Substitutions in a minibinder against 1-deoxy-D-xylulose-5-phosphate synthase

The target was 1-deoxy-D-xylulose-5-phosphate synthase.

Target sequence: MKIDNTTSMRDAFFGVVYDKAKEDDRVVVVSADMGAPSLDRFRRDFPNRFFNVGIAEHNMIAIASGLASEGKKVYTYAIAPFITSRCYEFTKLNAGLMKFPIKLVGVGAGFSYDDSGPTHHTTEDISIMRAIPHLEIYSPSDSVSAVKIAEMMDNSQNPSYARLDRKILPLVHDEDETFEKGFKELNRGKDIAILTTGNMVHTALEVSQRMGRENVGVIELYKIKPINPAVKDALTQYRQIVSLEEHLLEGGLGSIVSEIITDNNLPVKLKRIGLKDFIYAYGGRENIQKICKIDADSVIAEIRKL

Starting binder sequence: SDEEELRRLERQAEFILEMIRKLEKRLATGGDMSPFYRLFLAEALRAFKSLYAFVQRQIRDVRARM

All structures and binding changes were computational predictions, and none was measured in the laboratory.

Round 1 combined Arg8 to Ile, Gln12 to Trp and Phe54 to Ser in the binder, and was predicted to be deleterious. In helix 1, Ile8 lost the arginine's contact with target Pro47, and Trp12 kept a hydrogen bond to the target backbone at Phe50 but not at Pro47. In helix 2, the small serine gave up packing against target Val53 and Gly54. Binder Ile16 and Leu51 also lost contact with target Phe51. No single substitution could be blamed, and the starting design remained the parent.

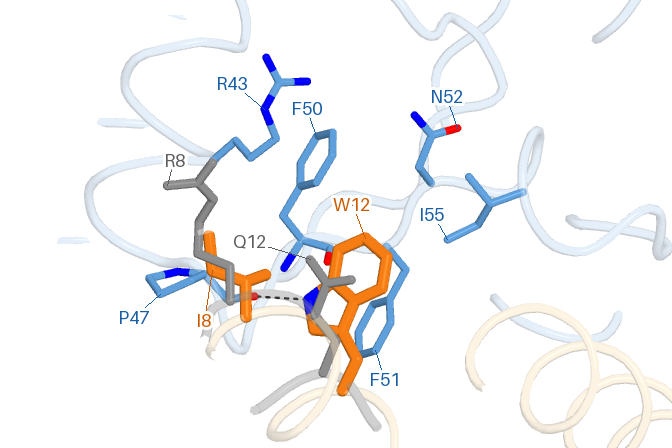
Gln12 to Trp and Arg8 to Ile near target Pro47, Phe50 and Phe51, with old side chains in gray, new ones in orange and target residues in blue. These views use one predicted model apiece and draw its polar contacts as dashes; some don't hold up in repeat predictions, and the text doesn't count them.

In round 2, Gln12 to Asn was predicted to be beneficial. The shorter amide kept the backbone hydrogen bonds to target Pro47 and Phe50 and still lay against target Phe51. Its lower flexibility may have made those bonds less costly to form, but the contacts did not explain the gain, and some were lost elsewhere. This variant became the parent.

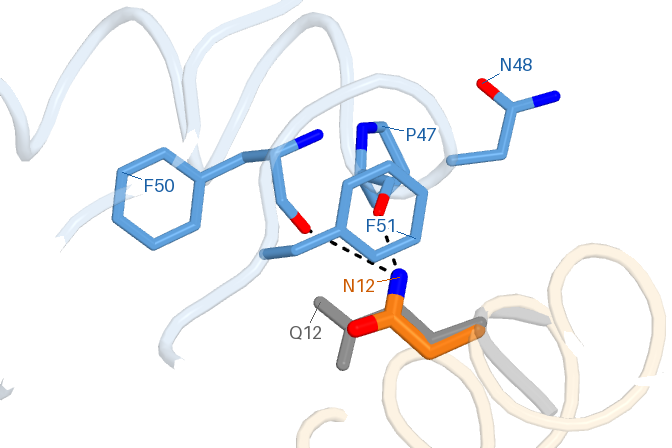
Gln12 to Asn beside target Pro47, Phe50 and Phe51.

Round 3 changed Asn12 to Trp, which was predicted to be severely damaging. The binder could no longer be placed reliably on the target. A bulky indole probably could not replace the amide against the target backbone at Pro47 and Phe50, although Trp12 had been accommodated in the round 1 complex. Asn12 was retained.

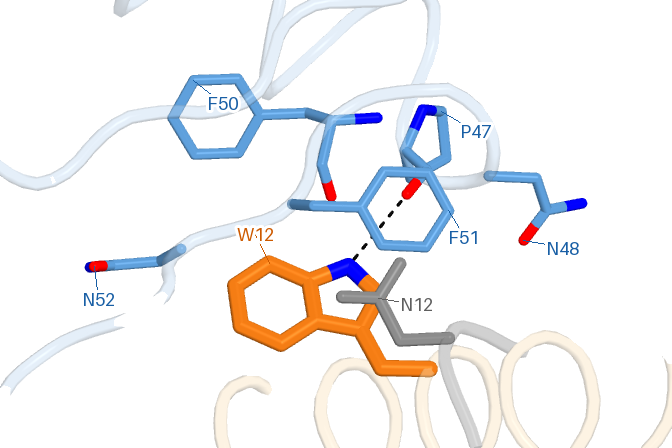
Asn12 to Trp with target Pro47, Phe50, Phe51 and Asn52.

Phe15 to Ala, in round 4, was predicted to be highly advantageous. The helix 1 phenylalanine had rested on target Phe51 and Leu67, whereas alanine met target Asn48 and Phe51. Along the same helix, binder Arg8, Arg11 and Lys22 gained contacts with target Arg44, Pro47 and Glu70, respectively, although Asn12 stopped touching target Phe51. Removing the ring may have let the whole helix settle more closely. Ala15 was carried forward.

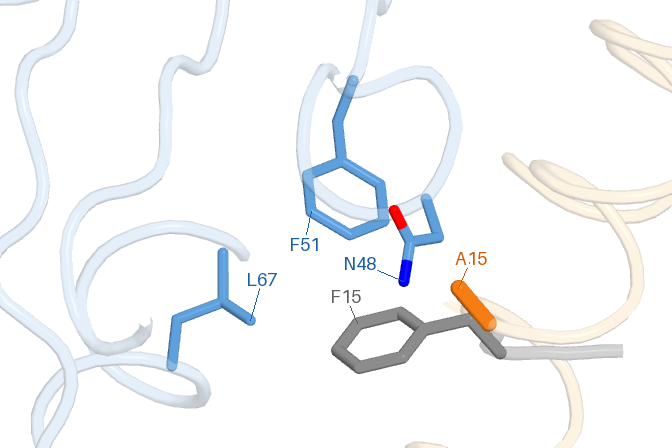
Phe15 to Ala near target Asn48, Phe51 and Leu67.

Round 5 tested Glu10 to Gln, and the prediction was neutral. Neither side chain at this helix 1 position made lasting contact with the target, so the charge probably mattered little. The parent was unchanged.

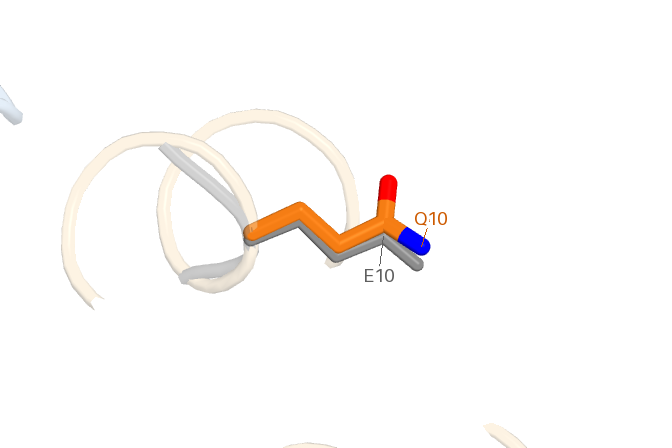
Glu10 to Gln, with no target residue near enough to be drawn.

In round 6, Phe54 to Leu was predicted to be tolerated. The ring had covered target Val53 and Gly54, while leucine only grazed target Asn52 and Val53, suggesting that this packing contributed little. The substitution was not adopted.

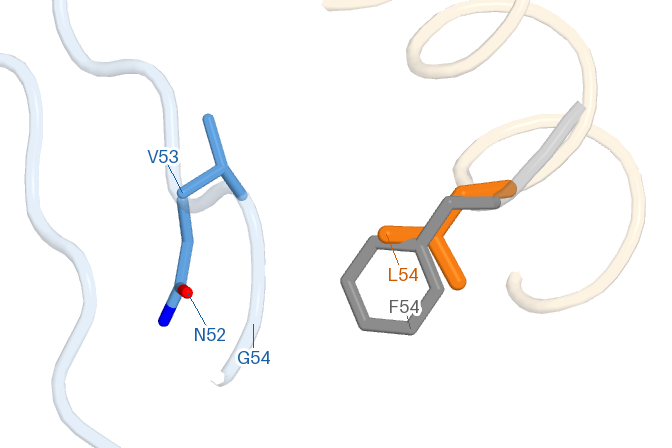
Phe54 to Leu beside target Asn52, Val53 and Gly54.

Round 7 introduced Ile16 to Ala, with a neutral predicted effect. Shortening this helix 1 side chain removed most of its contact with target Phe51, while binder Phe36 gained contacts with target Leu97 and Met98, possibly in compensation. The parent kept Ile16.

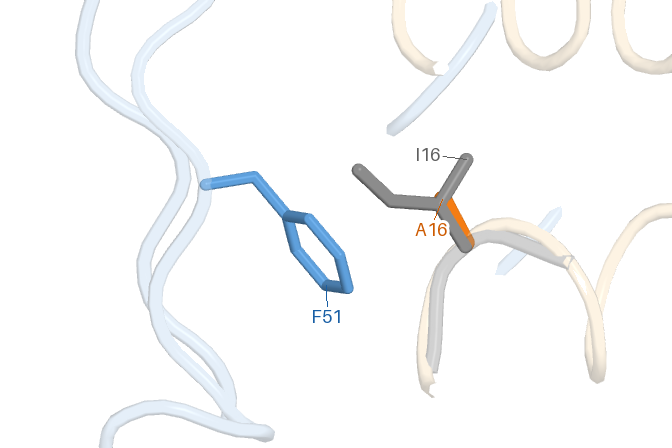
Ile16 to Ala next to target Phe51.

Ala47 to Arg was predicted to be deleterious in round 8. The helix 2 alanine had sat against target Asn59 and Ile63. Arginine added a hydrogen bond to that asparagine and reached target Ala62 and Phe90, but binder Phe54 lost its packing. A long, charged side chain may have been a poor fit for this largely nonpolar site despite the added contacts, and it was discarded.

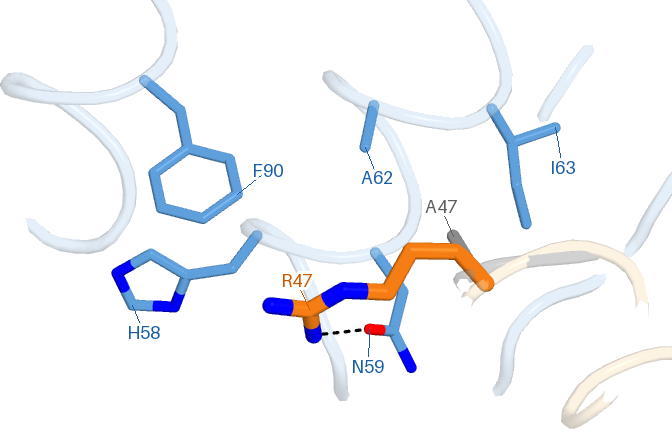
Ala47 to Arg among target Asn59, Ala62, Ile63 and Phe90.

Round 9 combined Glu5 to Asp, Ala15 to Pro and Arg26 to Trp, which together were predicted to be highly damaging. No reliable complex was obtained. In the parent, Glu5 formed a salt bridge with target Arg43, and Arg26 paired with target Glu70 and hydrogen bonded to target Ser69. Disruption of these polar contacts or distortion of helix 1 by proline could have been responsible. The parent was retained.

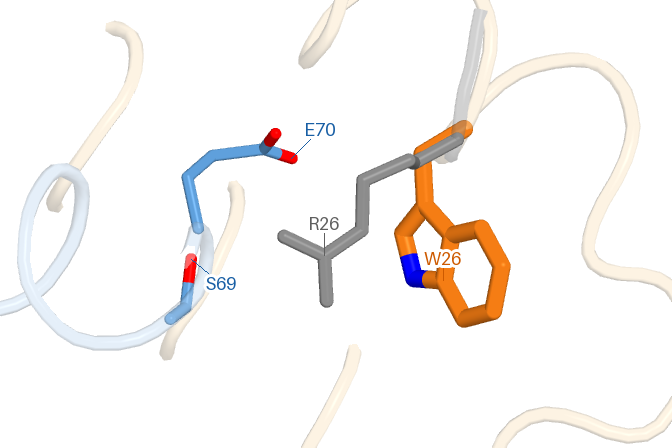
Arg26 to Trp near target Ser69 and Glu70, with the variant superimposed on the parent's pose.

For round 10, Glu43 to Val was predicted to be neutral. Both side chains at this helix 2 position only brushed target Ala62 and Phe90, so the hydrophobic replacement apparently found little to pack against. It was not carried forward.

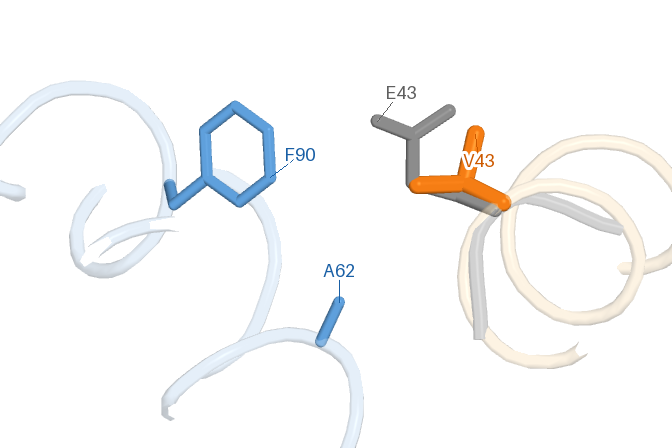
Glu43 to Val near target Ala62 and Phe90.

In round 11, Asn12 to Ser, Phe40 to Leu and Phe48 to Leu were jointly predicted to be damaging. Serine lost the hydrogen bonds to the target backbone. In helix 2, Leu40 kept target Asn94 and Met98 but no longer reached Leu93 or Phe100, and binder Leu48 kept target Ile63 but lost Leu67. Each smaller side chain gave up contacts, so the cause could not be isolated, and none was adopted.

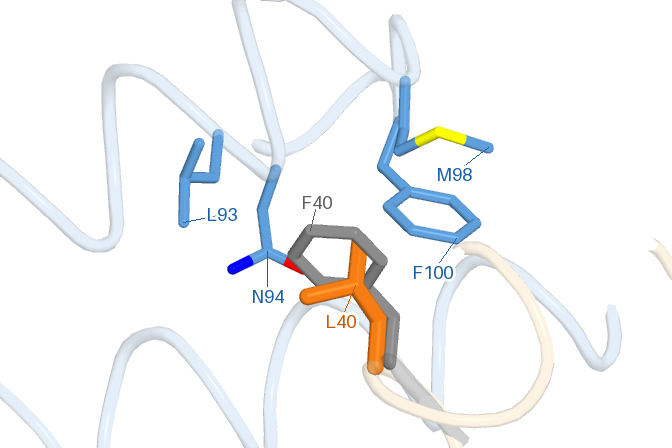
Phe40 to Leu with target Leu93, Asn94, Met98 and Phe100.

Round 12 introduced Ala15 to Val, Tyr37 to His and Phe54 to Tyr, a set predicted to be strongly deleterious. Val15 and Tyr54 kept their predecessors' partners, while His37 in helix 2 touched target Met98 but lost target Phe100. Binder Glu5, Arg8 and Lys22 lost contacts with target Arg43, Arg44 and Glu70, respectively. The branched valine may have displaced helix 1, but it was not tested alone. The parent was unchanged.

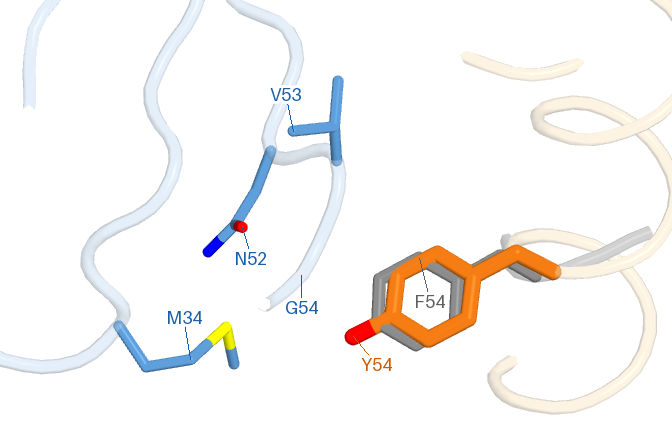
Phe54 to Tyr near target Asn52, Val53 and Gly54.

Lys22 to Met, Tyr37 to Phe and Leu51 to Tyr made up round 13 and were predicted to be severely damaging. Met22 still touched target Glu70, though without a complementary charge, and Phe37 still met target Met98 and Phe100. In helix 2, Tyr51 kept the leucine's contacts with target Phe51 and Ile63, reached target Val53 and hydrogen bonded to the backbone of target Asn52. However, binder Glu5 lost its salt bridge and Arg8 its packing, perhaps because the larger ring shifted the binder. The set was discarded.

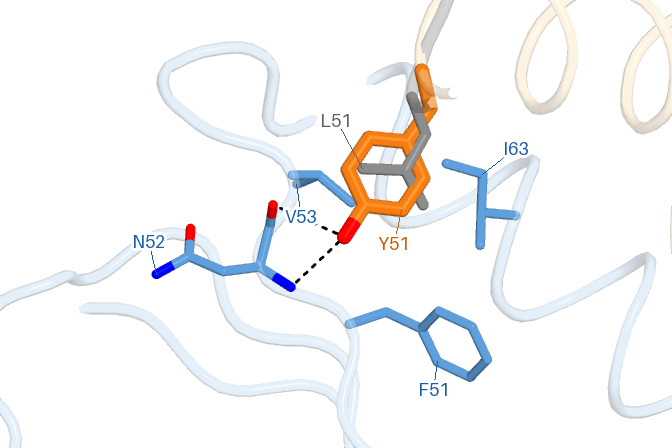
Leu51 to Tyr among target Phe51, Asn52, Val53 and Ile63.

Round 14 combined Arg8 to Ile, Arg11 to Ile and Phe40 to Ile, and was predicted to be beneficial. Arg8 had touched target Arg44 and Pro47 while lying near the like charge of target Arg43. Ile8 instead packed against target Arg43 and Pro47, plausibly relieving repulsion. Ile11 kept target Pro47 and added Asn48, while binder Ile40 lost only target Leu93. Binder Phe36 and Phe48 gained contacts with target Met98 and Phe51, respectively. No substitution could be credited individually, and Ile8 had also appeared in the deleterious round 1 set. All three were kept.

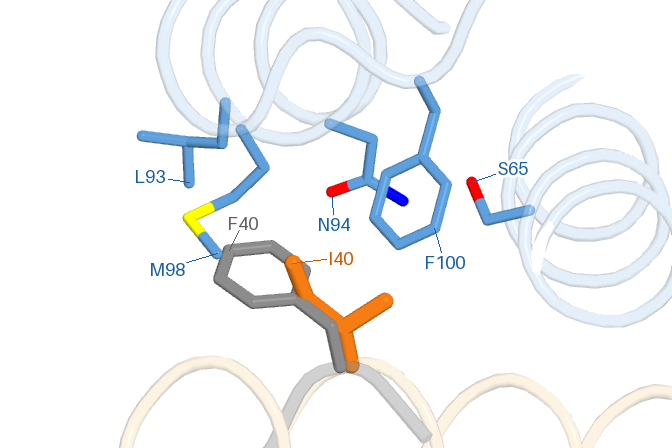
Phe40 to Ile with target Leu93, Asn94, Met98 and Phe100.

The best design carried Arg8 to Ile, Arg11 to Ile, Gln12 to Asn, Phe15 to Ala and Phe40 to Ile, together predicted to be highly advantageous relative to the start.

Final binder sequence: SDEEELRILEINAEAILEMIRKLEKRLATGGDMSPFYRLILAEALRAFKSLYAFVQRQIRDVRARM

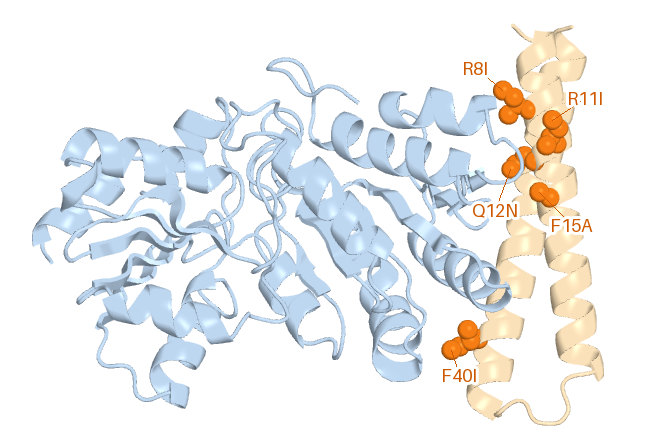
The final complex, with the target in pale blue, the binder in pale orange and side chains that differ from the start as orange spheres.

The predictions most clearly favored a short amide at binder position 12, bonded to the target backbone at Pro47 and Phe50, and alanine at binder position 15 against target Asn48 and Phe51. Isoleucines at binder positions 8, 11 and 40 were favored as a group. The best design also kept hydrophobic or aromatic side chains at positions 36, 37 and 40 around target Met98, and at 48 and 51 against target Phe51 and Ile63. Its Glu5 and Arg26 formed salt bridges with target Arg43 and Glu70, although none of these retained features was tested singly. Binder positions 10, 16, 43 and 54 tolerated the single substitutions tried. The predictions disfavored tryptophan at 12, phenylalanine at 15 and arginine at 47, as well as combinations containing proline or valine at 15 or tyrosine at 51.